The starting design was a 64-residue minibinder with two helices, both resting against an undecaprenyl diphosphate synthase family protein from Clostridium.

Target sequence: MLNIPSHVGIVIDNCLEEINLKEKLLRNIFKVYDICSNIGINEVTFYGINNFYDEIAYGLILKGAKLLVVGNTESAYFPNELLQFAQGRTKGDGVKVNVLVNYSIIWDIDNKISSYNYKNNYNDERFEFVSSLDLIVVWNGKKELKRFLPLQTIKSNYYIEKQSFMNFEPLHIYNAIRYKCCKNIKYEANKA

Starting binder: GMTEKEVNDEIMKTLRRISYYLGRVKADRRRGDYDAMNRNLAILRRLKRRLRRLIELMERLERQ

Predicted complex (target, then binder):
Amino acid sequence: MLNIPSHVGIVIDNCLEEINLKEKLLRNIFKVYDICSNIGINEVTFYGINNFYDEIAYGLILKGAKLLVVGNTESAYFPNELLQFAQGRTKGDGVKVNVLVNYSIIWDIDNKISSYNYKNNYNDERFEFVSSLDLIVVWNGKKELKRFLPLQTIKSNYYIEKQSFMNFEPLHIYNAIRYKCCKNIKYEANKA
Amino acid sequence: GMTEKEVNDEIMKTLRRISYYLGRVKADRRRGDYDAMNRNLAILRRLKRRLRRLIELMERLERQ
Repeated sequence: MLNIPSHVGIVIDNCLEEINLKEKLLRNIFKVYDICSNIGINEVTFYGINNFYDEIAYGLILKGAKLLVVGNTESAYFPNELLQFAQGRTKGDGVKVNVLVNYSIIWDIDNKISSYNYKNNYNDERFEFVSSLDLIVVWNGKKELKRFLPLQTIKSNYYIEKQSFMNFEPLHIYNAIRYKCCKNIKYEANKA
Repeated sequence: GMTEKEVNDEIMKTLRRISYYLGRVKADRRRGDYDAMNRNLAILRRLKRRLRRLIELMERLERQ
């Protein structure tokens, strides 16, 4: 029995392939979105997007995504075209999508600490939060494990796909889900 | 020196402690215990500094 994760994380490798990079990235991001929508995944998080922001953001919104951009908006490195999406999650009837842009785990922790010091009167907890991730799929099996969303990834299962995200196929997602389901069954059996 | 695995284990341990104390701060604020909240925020700041050092160490090890 295939247990569908509620929230999946997608870690995109830094591919420097130049031919058709934009087209491949956009196509593959939108394929991931469509798979999540079709099989009932409620939330997807992308980490590693560093270009083509307008095309990605508006493409997701056109698909009905409830988009939130998470990252340090106070830095000159933050792309201005995404500022509106960092102020609150967009409305839509589709999947929740989080895109981490100009993000670091230290910034995330600092932001949380600061919110308890100075913003308690304004009830910052009203902003829609990123839910806990069930499954994180990492493309291009790097030794380095990029850390993100420290509160949401504590119990996440990781699946490493050894290819570049530019070679994404729907089977990669299905294999990651199957792996998570099999691992959870073995874990519960071993506890007994 | 520490291996990549050992540094990763310390990073994960530090992140779990940060998660715990963020929860403590939230609870302290909810009940108005600002003395406890401030003590737990101080712990969080120390854990953040440790996390930064561990991340820097991991980056150095990965460049090898």

All structures and outcomes here were computed, and none was tested experimentally. Every target residue I mention is numbered above 100, so lower numbers always belong to the binder.

On the binder's first helix, N8 hydrogen-bonded to target R147, M12 lay against that same arginine, and R16 touched I154. I18 met I109, L22 sat against K112 and L151, and V25, K26 and R29 gathered around Y116. On the second helix, L41 reached Y116 and L44 met I113. K48 lay across I106 and I109 and formed a salt bridge with D110, while L51, R52 and I55 rested on I106. Each mutant was compared with the working design, meaning the best one so far, initially this starting binder.

With R29W in place, predicted binding was about the same as for the starting design. The tryptophan kept the arginine's contact with target Y116 and also reached N123. Trading a positive charge for a large ring apparently offered no net benefit, and the edit was dropped.

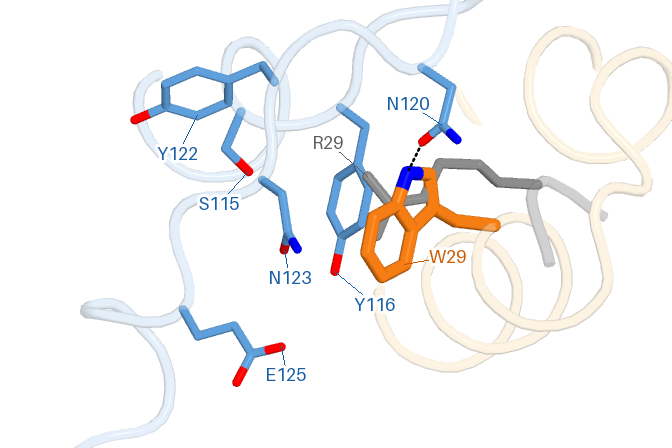
R29W near target Y116 and N123, with the old side chain gray, the new one orange and target residues blue. Each close-up shows one of several predicted models, with close polar atoms joined by dashes; the description keeps to bonds found in a majority of the models.

The predicted effect of E4K on binding was neutral. Neither glutamate nor lysine made a lasting contact with the target from this spot near the binder's N-terminus, which probably explains why even a charge reversal went unnoticed. E4 stayed.

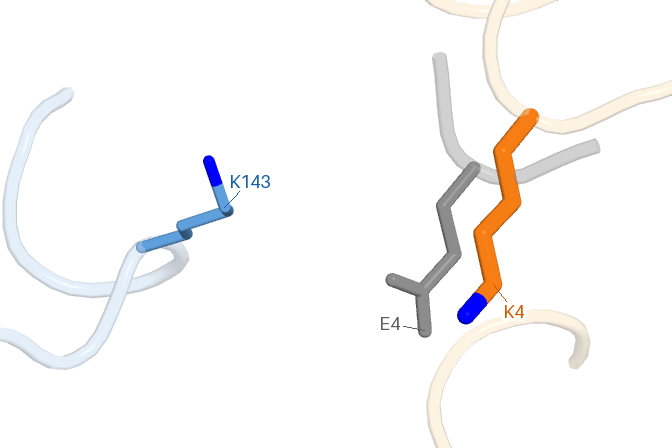
E4K, shown with target K143.

If L22E were made, the prediction said, binding would be severely compromised. Leucine had rested against target K112 and L151, whereas the glutamate mutant could not be placed reliably on the target. A nearby lysine can make an acid look attractive, but its long hydrocarbon stem is also a packing surface, and burying a carboxylate there is likely costly. L22 was retained.

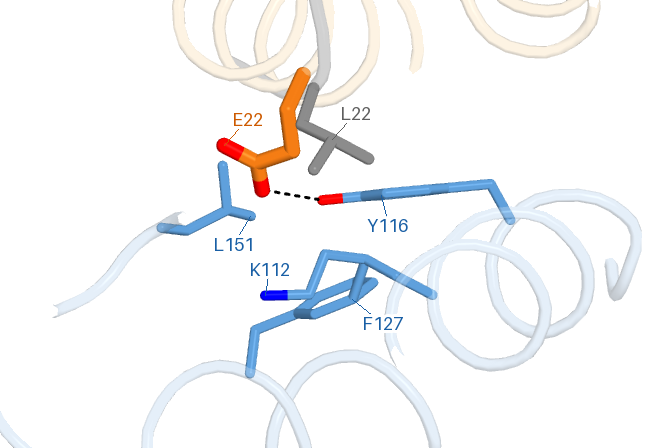
L22E among target K112, Y116, F127 and L151.

The mutant carrying E4Q matched the working design in predicted binding. Glutamine removed the charge at a similar size and, like glutamate, found no steady partner on the target. Position 4 seemed to lie outside the interface, and nothing was carried forward.

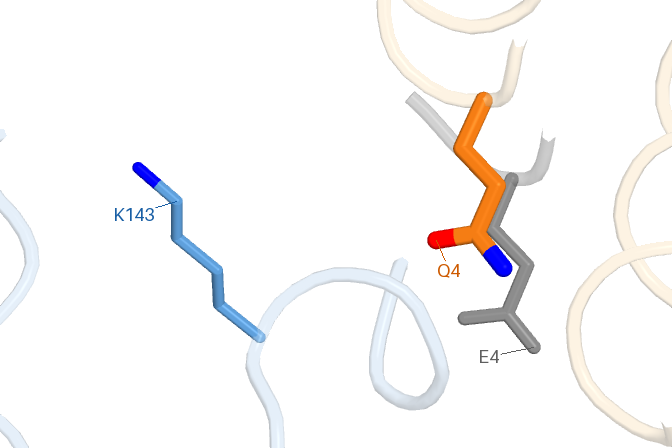
E4Q, shown with target K143.

Let's talk about R29Q, which left predicted binding essentially unchanged. The side chain left target Y116 to touch and hydrogen-bond with N121, while binder L22 picked up a contact with Y116. A new hydrogen bond need not be a gain, since both partners give up water to form it. The working design kept R29.

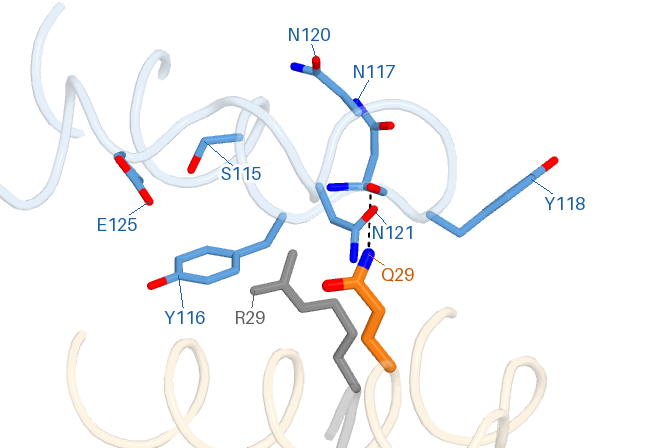
R29Q near target Y116 and N121.

With L41W in place, predicted binding was weaker than for the working design. Leucine had sat against target Y116, but tryptophan met I113 and Y118 instead. The bulky ring may have been unable to fit where leucine did, and its new contacts apparently did not make up the loss. The edit was discarded.

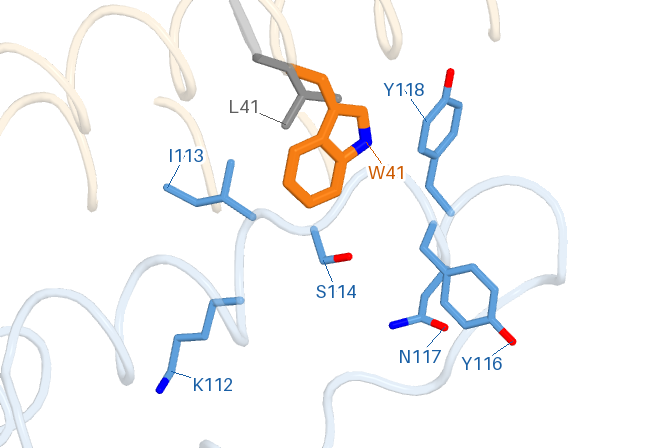
L41W beside target I113, Y116 and Y118.

The predicted effect of L15F on binding was positive. Leucine, on the first helix, had only grazed target I105, P150 and I154, while phenylalanine settled against I105, R147 and P150. Aromatic rings pack well on proline and aliphatic side chains, so the larger residue probably filled space that leucine had left open. This mutant became the working design.

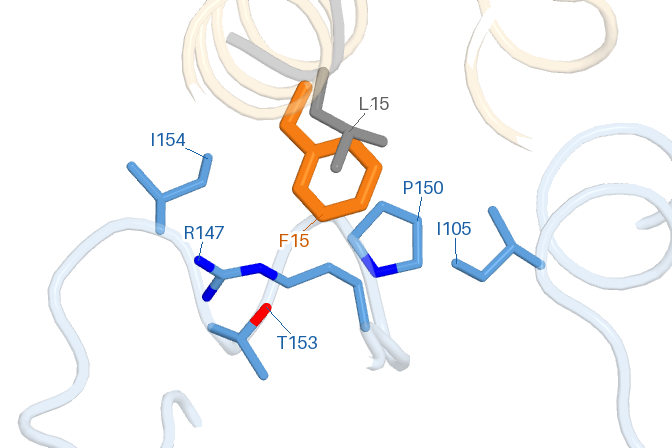
L15F with target I105, R147, P150 and I154.

If L22E were made on top of F15, binding would again be expected to suffer badly. In this background leucine touched target Y116 as well as K112 and L151, and glutamate once more left the model without a trustworthy pose. Better packing at position 15 evidently could not rescue it, so L22 stayed.

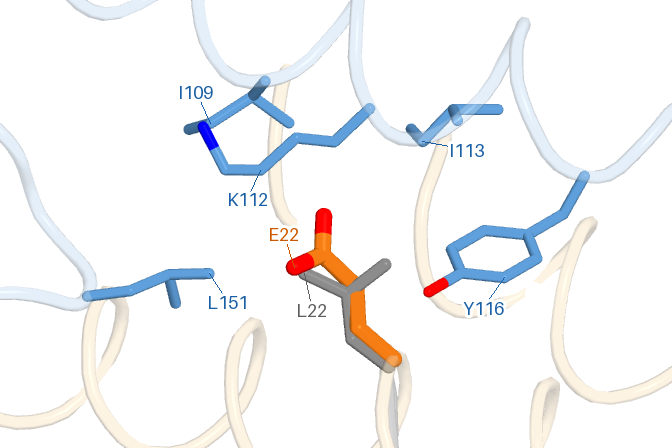
L22E laid onto the earlier design's pose, with target K112, Y116 and L151.

The mutant carrying L22Q fell far short of the working design in predicted binding. Leucine's packing against target K112, Y116 and L151 gave way to an uncertain placement of the binder. Since glutamine is neutral, charge alone could not explain the glutamate results, and polarity in a greasy spot looked the likelier problem. The edit was rejected.

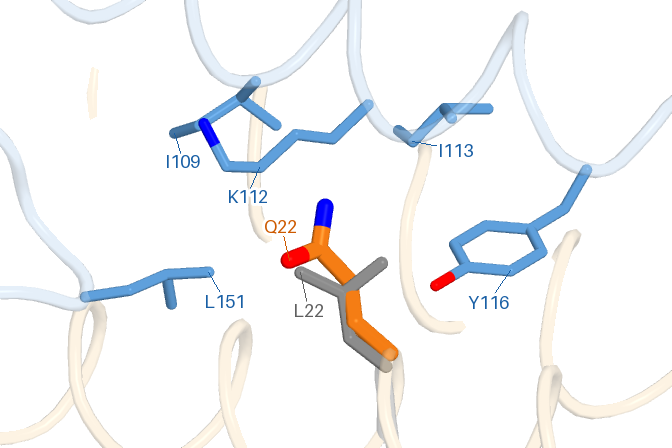
L22Q laid onto the earlier design's pose, with target K112, Y116 and L151.

Then there was R29L, which hurt predicted binding. Leucine kept the contact with target Y116 and added N120, but farther along the binder, M12 lost its contact with R147. That loss may have mattered, though the local contacts did not explain why leucine fared worse when tryptophan and glutamine had been tolerated. R29 remained.

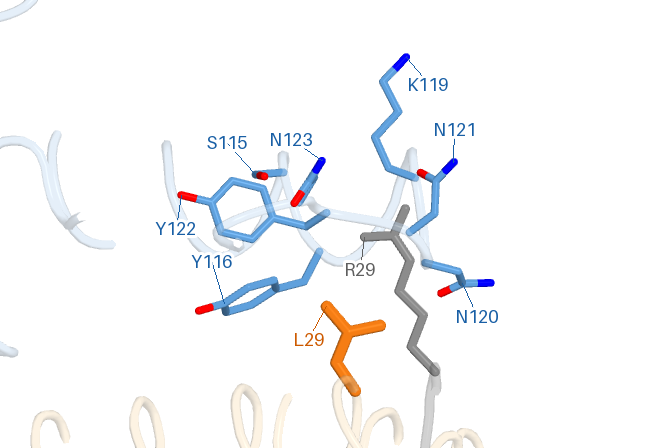
R29L near target Y116 and N120.

With R16N in place, predicted binding was level with the working design. The shorter asparagine gave up arginine's contact with target I154 and made no steady replacement. Elsewhere, binder F15 gained a contact with F148, and R29 hydrogen-bonded to the backbone of Y122. Either these offset the loss or the I154 contact was worth little. The edit was not kept.

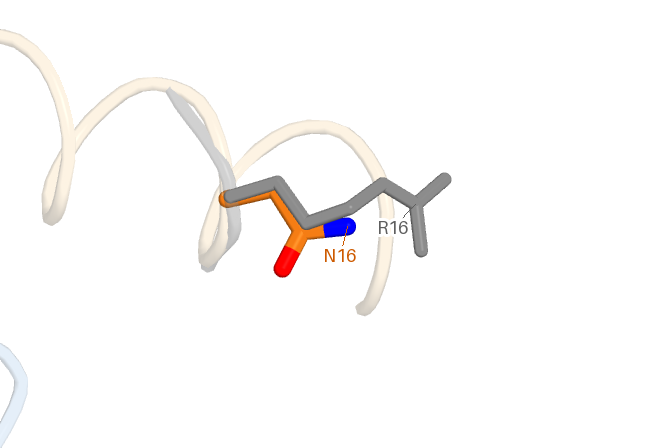
R16N, with the old binder laid onto the new pose and no target residue close enough to draw.

The predicted effect of L22N on binding was strongly negative. Where leucine had met target K112, Y116 and L151, asparagine yielded no dependable bound arrangement. It is close to leucine in size, which again suggested that the site needed a nonpolar surface, although asparagine's poor fit in helices may have added to the cost. L22 was kept.

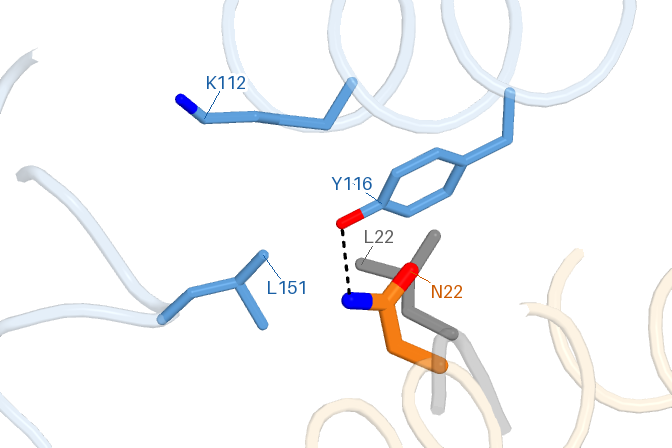
L22N with target K112, Y116 and L151.

If I55L were made, binding would be expected to improve. In the working design, this second-helix isoleucine touched target I105, and leucine reached both I105 and I106. The contacts around target R147 also changed: binder I11 and M58 now lay against it and E62 formed a salt bridge with it, while M12 and F15 let go. L51 also lost I106.

Moving the side chain's branch one carbon outward may have let the helix seat better, but the gain could not be pinned on any one contact. L55 joined F15 in the working design.

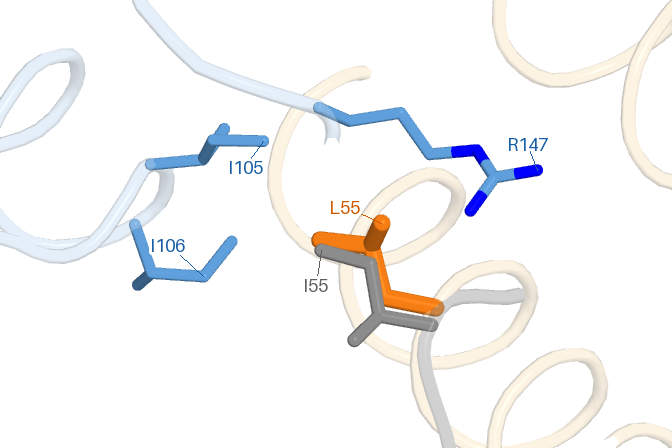
I55L with target I105, I106 and R147.

The mutant carrying L22F outperformed the working design in predicted binding. Leucine had been touching target K112 and L151; phenylalanine kept both and extended to I109, I113 and Y116, although binder M58 slipped off R147. This fitted the polar substitutions, since the site appeared to want hydrocarbon and to have room for more than leucine supplied. F22 was carried forward alongside F15 and L55.

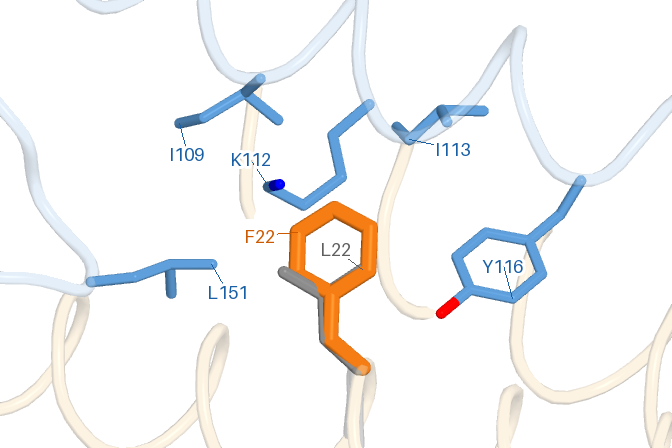
L22F among target I109, K112, I113, Y116 and L151.

Let's talk about F15D, which did great harm to predicted binding. The ring had been resting on target I105 and P150, and with aspartate the binder had no convincing pose. A short, charged side chain would leave that nonpolar patch uncovered and be hard to bury, and nearby R147 apparently offered no rescue. F15 stayed.

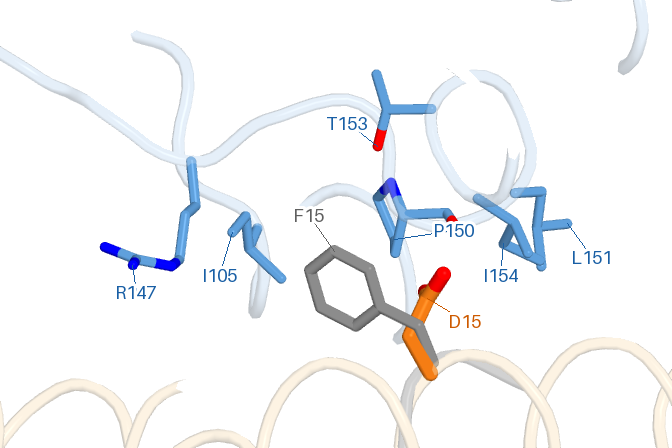
F15D laid onto the earlier design's pose, with target I105, R147 and P150.

With K48R in place, predicted binding was much the same as for the working design. Arginine reproduced lysine's packing on target I106, I109 and D110, along with the salt bridge to D110. Both residues offer a hydrocarbon stem with a positive tip, which seemed to suit these isoleucines and their neighboring acid. The working design kept K48.

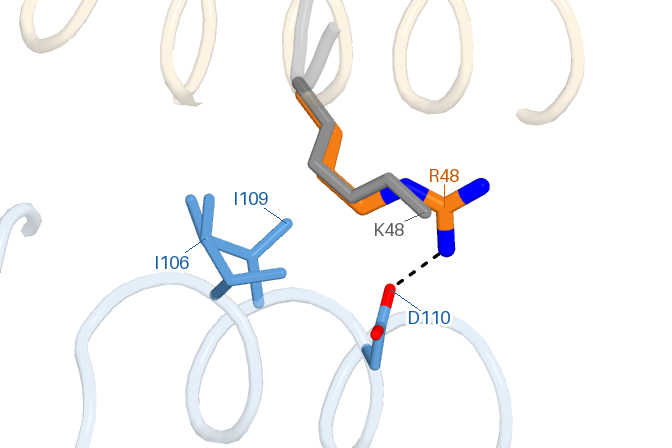
K48R with target I106, I109 and D110.

The predicted effect of R29S on binding was neutral. Arginine had been touching target Y116 and Y122, and serine held on to Y116 alone, while binder L41 gained a contact with I113. That so small a residue could stand in suggested that arginine's reach and charge contributed little. The edit was not adopted.

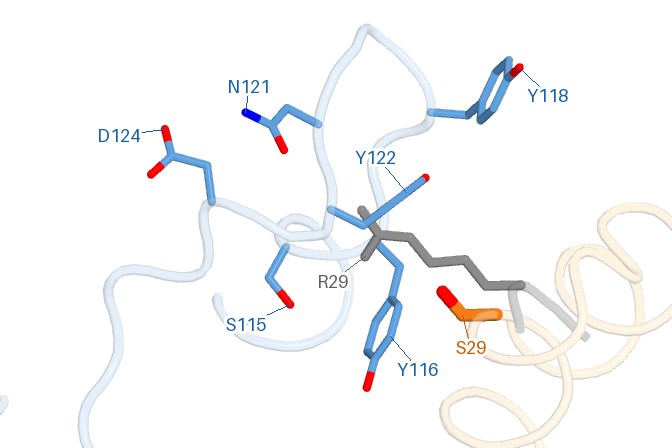
R29S near target Y116 and Y122.

If V25A were made, binding would probably be untouched. Alanine still met target Y116, as valine had, and binder M37 gained a contact with the same ring. Valine's extra methyl groups seemed dispensable, perhaps because other residues also covered the tyrosine. V25 stayed.

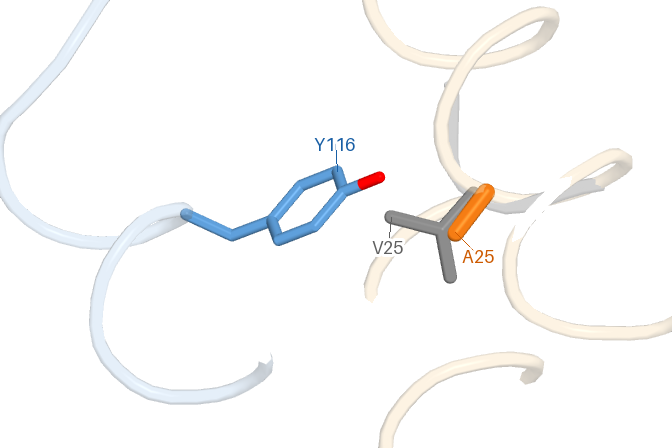
V25A beside target Y116.

The best design overall combined L15F, I55L and L22F. It was predicted to bind far better than the starting design, with a confidently modelled interface.

Final binder: GMTEKEVNDEIMKTFRRISYYFGRVKADRRRGDYDAMNRNLAILRRLKRRLRRLLELMERLERQ

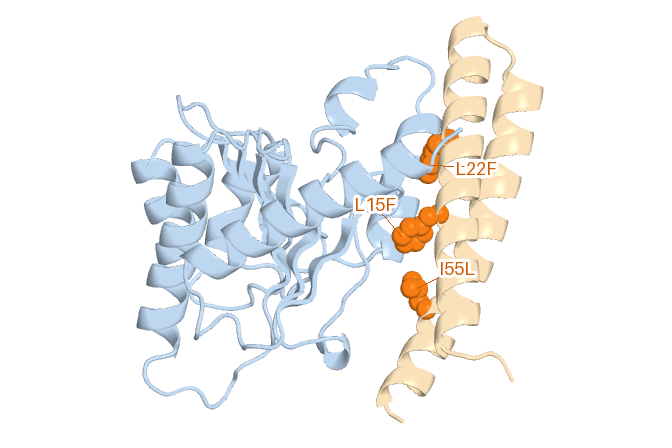
The whole final complex, with the target pale blue, the binder pale orange and the side chains changed by L15F, L22F and I55L as orange spheres.

For this target, the predictions favored well-fitted nonpolar side chains along the helical stretch from I105 to Y116 and the neighboring loop residues P150 and L151. Binder position 22 did best with phenylalanine, spanning I109, K112, I113, Y116 and L151, and position 15 also preferred phenylalanine, against I105 and P150. Leucine beat isoleucine at 55, beside I105, and beat tryptophan at 41, beside Y116, so added bulk helped only in certain places.

Around that core, lysine and arginine served equally at 48, opposite target D110. The final model also had N8 hydrogen-bonded and E62 salt-bridged to target R147, and L44 against I113, though none of those positions was edited. Positions 4, 16 and 25 tolerated the changes tried, as did 29 apart from leucine. Above all, the predictions argued against acids or amides at 22 and aspartate at 15, even with a positively charged target residue close by.